Designing a minibinder against an actinomycete nitroreductase

The target is a nitroreductase from Actinomycetes, or possibly one domain of it. Its binding site spans loops, helices and strands, mixing aromatic surfaces with charged side chains.

Target sequence: MRQPGRVALGTHRNMPEDAPKATIRGDMAGEHMTQAEERKPGAGVLFGQEHVRRYLETGGEEGHDWQGTTVLILTTTGRKTGRKHSTPLIYQPYGDAYLVVASKGGSDTPPDWYLNLVANPEVEVQIKRDRFRARARTATPEEKPDMWRVMTRAWPAYDEYQRKTSREIPVVVLERI

Starting binder, a helical protein of 73 residues: DTISVVELAHDLMDVYGSDDPEDDIKLMKKLMKRFIKTAPKKFQKKLLKINKKVKSKKDIEKLFYKVVAAGEQ

The two are predicted to dock like this:
């Protein structure tokens, strides 16, 4: 595995290589899409509940290293129903803690997993095979600038998301308990 | 006015965790319209019809991979 890929983490936003795999070509003869093609992880991009399932089934061998960055599984308690919800999230270590960003792609409303952890801050985290309980908190105004810099180096698109909204996008700090 | 597959996958990642997914599905369908524009034009009408019938996050995941598969063909 080559080291240059780590330095290039900031170039994955809108990468041309992903666009060609997702770019629609006129060579789809027969105009049919089989059920198997509908279900395979085309272009190698995991997301959603399939990402969670593969991550949990393989101990992160599939899904931890994702699109030039790293992903954890966060499990929150639904604030309305009490049901557990698992979400794959880009993370970075920060001292003994882990950082995630509640960006929702620059939406003016926060993601429900963030609202869940505000209501119930004891969460479960899995990083690779390491599964642990954590306490989640929102970064303070004093902490956020440095934590945001760490997260934007891993995923530069967070700056673009912040420009799309007047909501201050929070950084969440996950501390083992 | 298109969206890359990686950017879409990340944007959709953040809409999980909902007890009441109706607003999330609406947002996901908006993002899917942009993604479908990357499909060959001969398949876009069919994919948009499927997007109109989406009622769940599972439907979005299935459609995502259909659009990817269309671009790979």
């Amino acid at each position: 595995m080559r080291q240059p890929g780590r330095v290039a983490l900031g170039t994955h936003r809108n990468m041309p290589e992903d666009a060609p795999k997702a770019t629609i070509r006129g060579d789809m003869a027969g105009e049919h899409m089989t059920q198997a093609e509908e279900r395979k992880p085309g272009a190698g991009v995991l997301f959603g509940q399939e990402h969670v399932r593969r991550y949990l089934e393989t101990g992160g061998e599939e899904g931890h290293d994702w699109q030039g960055t790293t992903v954890l599984i966060l499990t929150t308690t639904g604030r309305k129903t009490g049901r557990k919800h698992s979400t794959p999230l880009i993370y970075q270590p920060y001292g003994d803690a882990y950082l995630v960003v509640a960006s929702k792609g620059g939406s003016d409303t926060p993601p429900d997993w963030y609202l869940n952890l505000v209501a119930n801050p004891e969460v479960e985290v899995q990083i690779k095979r390491d599964r642990f309980r954590a306490r989640a908190r929102t970064a303070t105004p004093e902490e956020k600038p440095d934590m945001w810099r760490v997260m934007t180096r891993a995923w530069p698109a967070y700056d673009e998301y912040q420009r799309k909204t007047s909501r201050e996008i929070p950084v969440v700090v996950l501390e083992r308990i | 006015d298109t969206i890359s597959v990686v950017e879409l996958a990340h944007d959709l990642m953040d809409v999980y965790g909902s007890d009441d997914p109706e607003d999330d599905i609406k947002l996901m369908k908006k993002l899917m319209k942009r993604f479908i524009k990357t499909a060959p034009k001969k398949f876009q009408k069919k994919l948009l019809k499927i997007n109109k019938k989406v009622k769940s996050k599972k439907d979005i995941e299935k459609l995502f991979y259909k659009v990817v598969a269309a671009g790979e063909q």

The binder's first helix lies against target Phe47, Trp66, Lys104, Trp155 and Tyr161. The following loop reaches target His85 and Asp112, while helix 4 also covers Phe47. All structures and binding outcomes here come from computation, and none from measurement. The modelled pose shifts in each design, so contacts can change far from a substitution.

Problem: What does L12F+E72F, in helices 1 and 4, do to the starting binder?

Solution: The pair is predicted to be neutral. Binder Phe12 rests on target Phe47 as leucine did, and position 72 still only grazes target Gly42. The start remains the parent sequence, which only a superior design replaces.

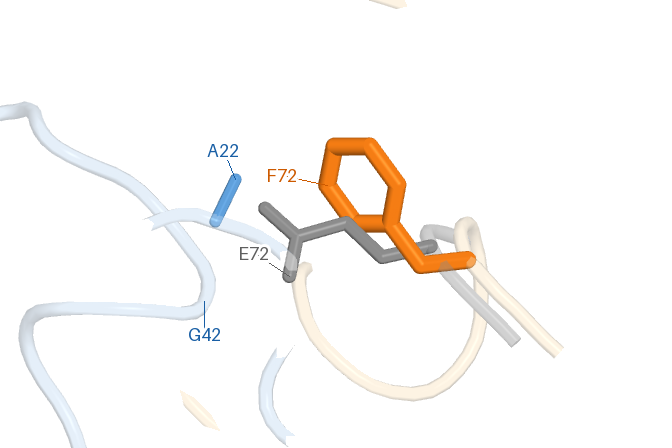
E72F near target Ala22 and Gly42, with the old binder overlaid on the new pose, the old side chain gray, the new one orange and target residues blue. Each close-up shows one of several predicted models, with close polar atoms joined by dashes; the description keeps to bonds found in a majority of the models.

Problem: How does D11I, in helix 1, fare?

Solution: It is predicted to bind better and becomes the parent sequence. Binder Asp11 hydrogen-bonds to target Tyr161, whereas isoleucine lies against target Gly105. A nonpolar side chain may suit the flat surface a glycine offers.

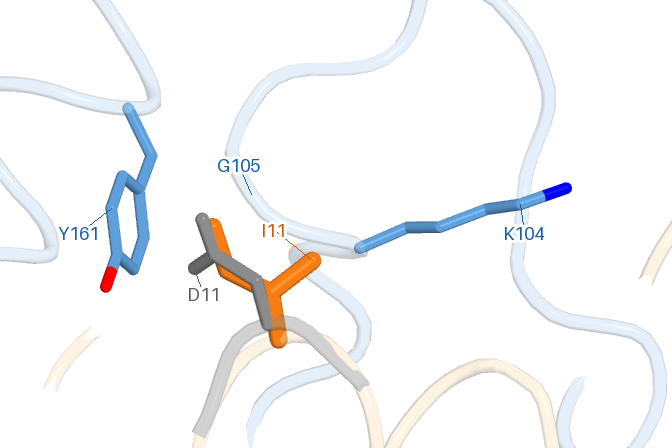
D11I with target Lys104, Gly105 and Tyr161.

Problem: What follows from P21N+E72Q, in the loop and helix 4?

Solution: This design is far superior by the score, and both substitutions carry forward. Binder Asn21 hydrogen-bonds to target Asp112, where proline had no steady partner, and Gln72 now brushes target Pro41 and Gly42. Binder His10 and the Met13 backbone gain hydrogen bonds to target Tyr158 and Thr87, respectively. These bonds may explain the gain, but neither substitution can be credited alone.

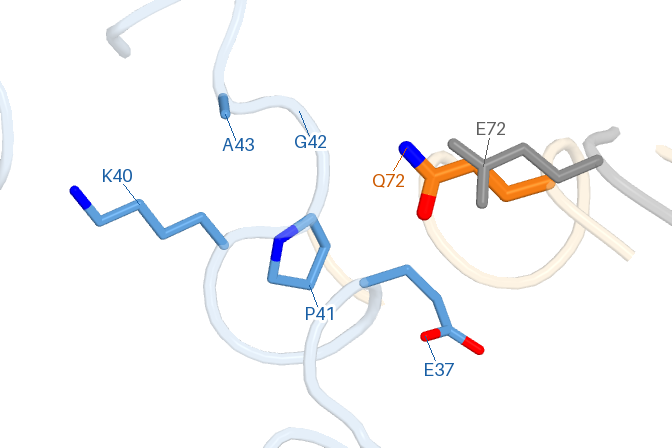
E72Q with target Lys40, Pro41 and Gly42.

Problem: Does L12Y, in helix 1, help or hurt?

Solution: It is expected to help and joins the parent sequence. Binder Tyr12 keeps leucine's contact with target Phe47 and extends to Gly48, while binder Leu8 also settles against Phe47. Phenylalanine did not reach Gly48, so tyrosine's extra length may matter, although the accompanying E72F clouds that comparison.

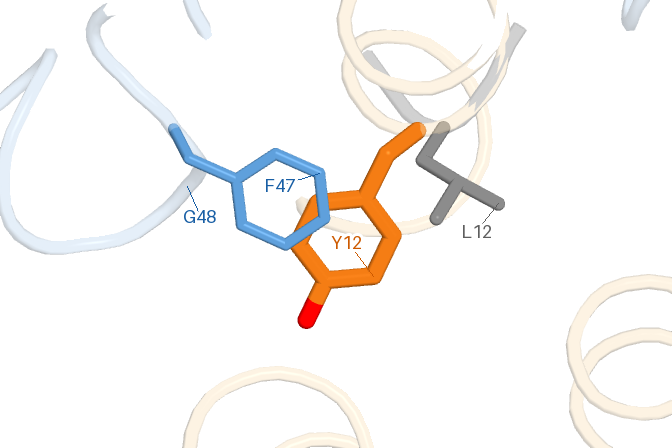
L12Y with target Phe47 and Gly48.

Problem: What is the effect of A69M, in helix 4?

Solution: The prediction is neutral, so alanine stays. Binder Ala69 only skims target Pro41, and the longer methionine finds no lasting contact.

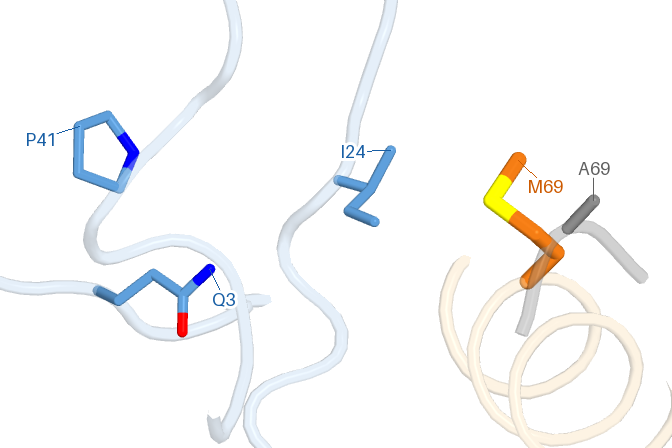
A69M with target Gln3, Ile24 and Pro41.

Problem: What happens when F64V shrinks a helix 4 side chain?

Solution: Predicted binding is about the same, and the parent sequence stands. Valine meets target Phe47 as phenylalanine does, suggesting that this contact does not require a ring.

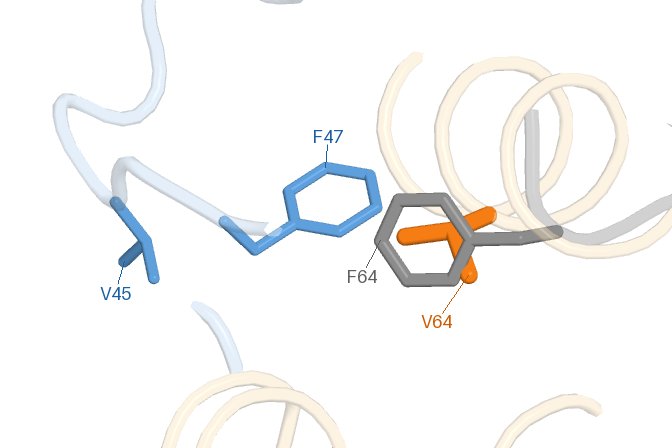
F64V with target Val45 and Phe47.

Problem: How does L8I, in helix 1, compare?

Solution: It is level by the score and is not kept. Binder Leu8 sits against target Phe47, which isoleucine hardly reaches. With other binder residues surrounding that ring, this contact seems dispensable.

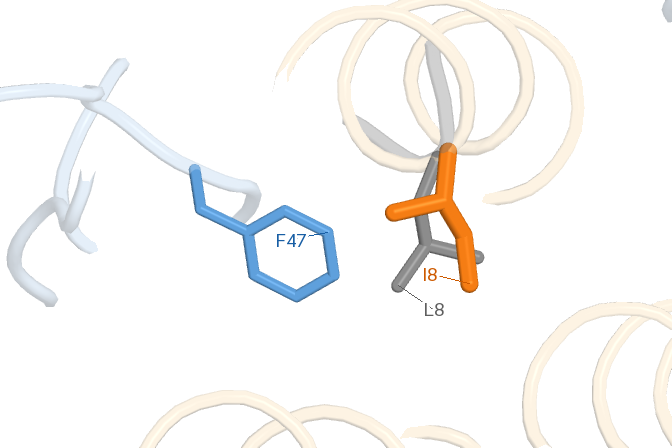
L8I with target Phe47.

Problem: What does K58S+A69E do in helix 4?

Solution: The pair is computed to be neutral and is set aside. Neither lysine nor serine at binder position 58 engages the target steadily, and Glu69 gives up only alanine's faint touch on target Pro41.

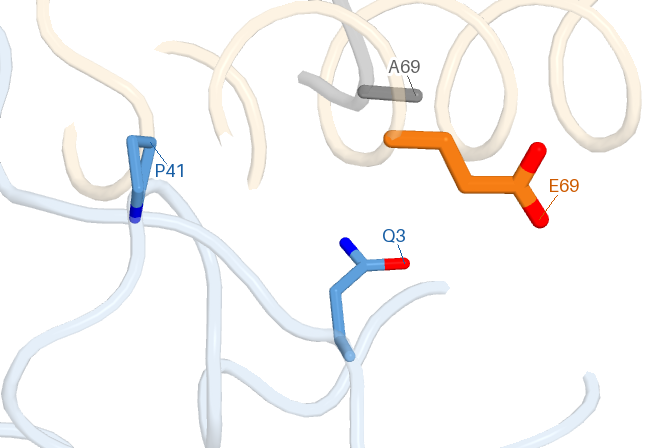
A69E with target Gln3 and Pro41.

Problem: What comes of L8W+H10W, in helix 1?

Solution: This design is predicted to bind worse and is dropped. Binder Trp8 still contacts target Phe47. Binder Trp10 spreads onto target Ala157 and Tyr161 but lacks histidine's hydrogen bonds to target Trp155 and Tyr158. Lost bonds or added bulk could be responsible, and the two substitutions cannot be separated.

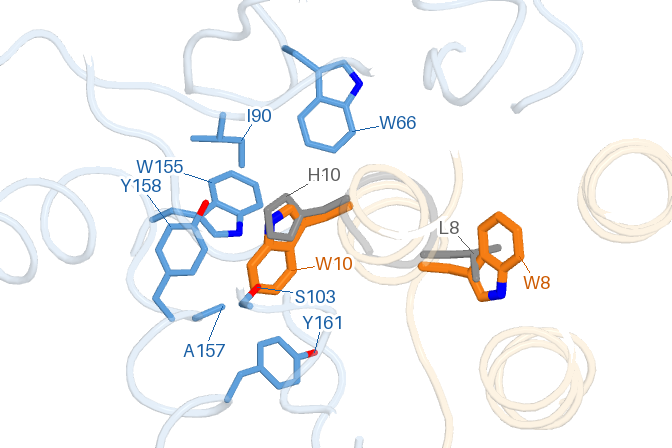
L8W+H10W with target Trp66, Ile90, Trp155, Tyr158 and Tyr161.

Problem: Where does Q72Y, in helix 4, rank?

Solution: It roughly ties with the parent sequence, so glutamine stays. Tyrosine replaces glancing contacts, including one with target Pro41, with packing against target Lys40 and Ala43. The contacts do not explain why this brings no gain.

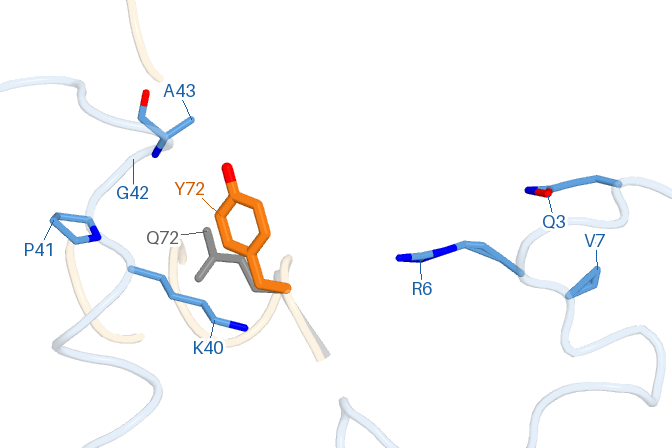
Q72Y with target Arg6, Lys40, Pro41 and Ala43.

Problem: How does E7R+A69E, in helices 1 and 4, turn out?

Solution: It is computed to be unfavorable and is discarded. Binder Arg7 keeps glutamate's hydrogen bond to target Tyr161 and adds a salt bridge to target Glu160, while Glu69 again loses touch with target Pro41. Elsewhere, binder Met13, Tyr16 and Ile60 come away from target Leu89, Thr87 and Phe47, respectively, which may outweigh the bridge. Since A69E was neutral alongside K58S, suspicion falls on E7R, though it is not tested alone.

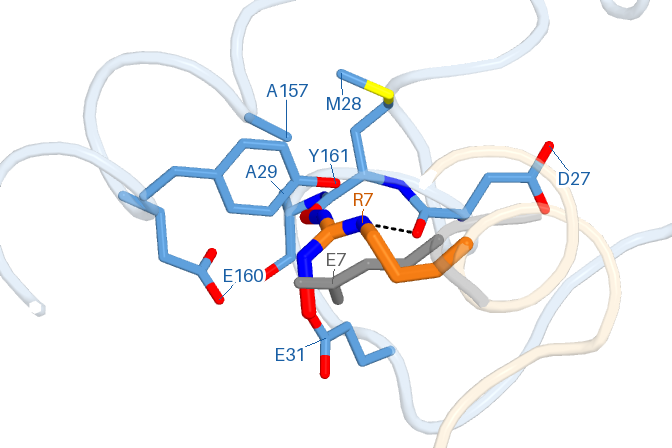
E7R with target Ala157, Glu160 and Tyr161.

Problem: Does V68M, in helix 4, change anything?

Solution: It is predicted to be neutral, and valine remains. Binder Val68 leans on target Pro41 and Gly42, while methionine retains only Gly42.

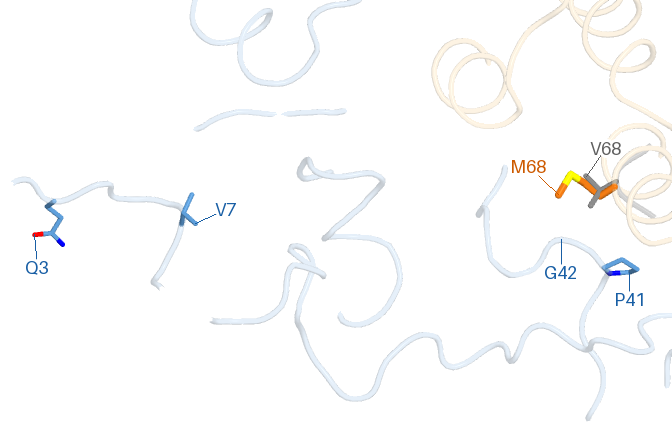
V68M with target Pro41 and Gly42.

Problem: What if D19N removes a charge from the loop?

Solution: Little change in binding is expected, and the parent sequence holds. Binder Asp19 forms a salt bridge with target Arg83, whereas asparagine merely brushes target His85 and Asp112. The bridge may be inessential, or offset by a new hydrogen bond from the binder's Gly17 backbone to target His85.

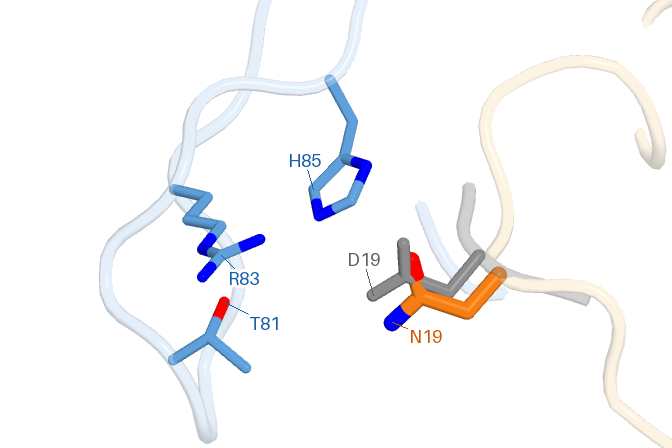
D19N with target Thr81, Arg83 and His85.

Problem: What about D19P at the same position?

Solution: Proline is predicted to be deleterious and is rejected. It trades the bridge to target Arg83 for packing against target His85, and binder Val6, Glu7 and Leu8 lose contacts. Asparagine gave up the bridge without penalty, so proline's backbone constraint is a likelier cause.

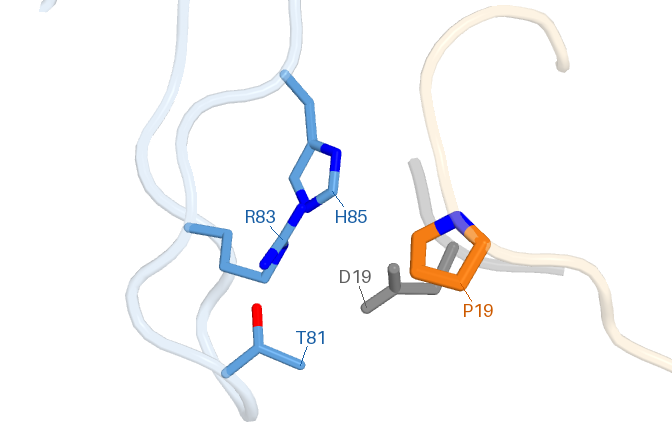
D19P with target Thr81, Arg83 and His85.

Problem: How does Y16F+Y65H, in helices 1 and 4, perform?

Solution: By the score it is about equal, and it is not adopted. Binder Phe16 keeps tyrosine's contacts with target Gly48, Gln49, Val52 and Thr87, suggesting that the hydroxyl adds little. Binder His65 loses tyrosine's packing against target Lys40 and Pro41 and only grazes Glu50.

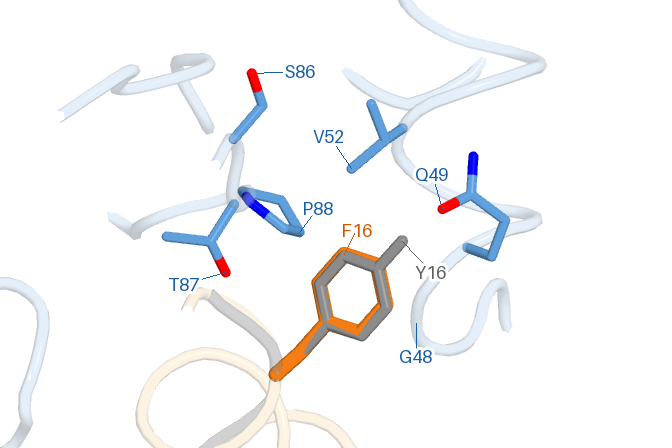
Y16F with target Gly48, Gln49, Val52 and Thr87.

Problem: What results from S18H, in the loop?

Solution: The computed effect is neutral, so serine stays. Histidine exchanges serine's hydrogen bond to target Asp112 for one to Asn116, and nestles against target His85, Asp112 and Trp113. Losses elsewhere, including the bond from binder Met13 to target Thr87, may cancel these gains.

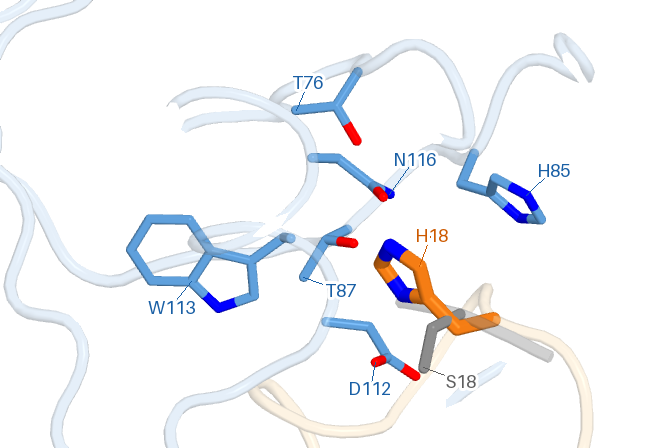
S18H with target His85, Asp112, Trp113 and Asn116.

The best design overall carries D11I+L12Y+P21N+E72Q. It is far superior to the start by the score, and its interface is predicted with confidence.

Final sequence: DTISVVELAHIYMDVYGSDDNEDDIKLMKKLMKRFIKTAPKKFQKKLLKINKKVKSKKDIEKLFYKVVAAGQQ

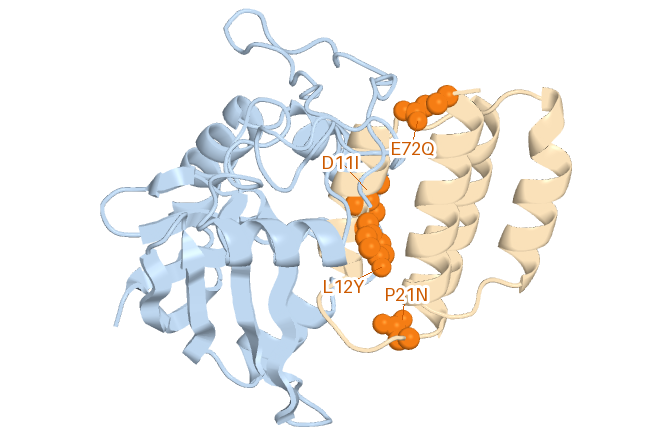
The whole final complex, with the target pale blue, the binder pale orange and the side chains that differ from the start as orange spheres.

Against this target, the predictions favor an interface carried by binder helix 1. His10 packs and hydrogen-bonds among the target's aromatic residues, with nonpolar Val6, Ala9 and Met13 against target Trp66. Position 11 favors isoleucine over aspartate beside target Gly105, position 12 favors tyrosine across target Phe47 and Gly48, and position 16 accepts either aromatic ring tried.

Beyond that helix, the favored design offers target Asp112 hydrogen-bond donors at binder positions 18 and 21, although the evidence for Asn21 is shared with Gln72. Binder Asp24 pairs with target Lys104. Helix 4 helps cover target Phe47 and tolerates varied side chains, but extra bulk near its end brings no predicted gain. The predictions argue against proline at binder position 19, tryptophans at 8 and 10 together, and E7R combined with A69E.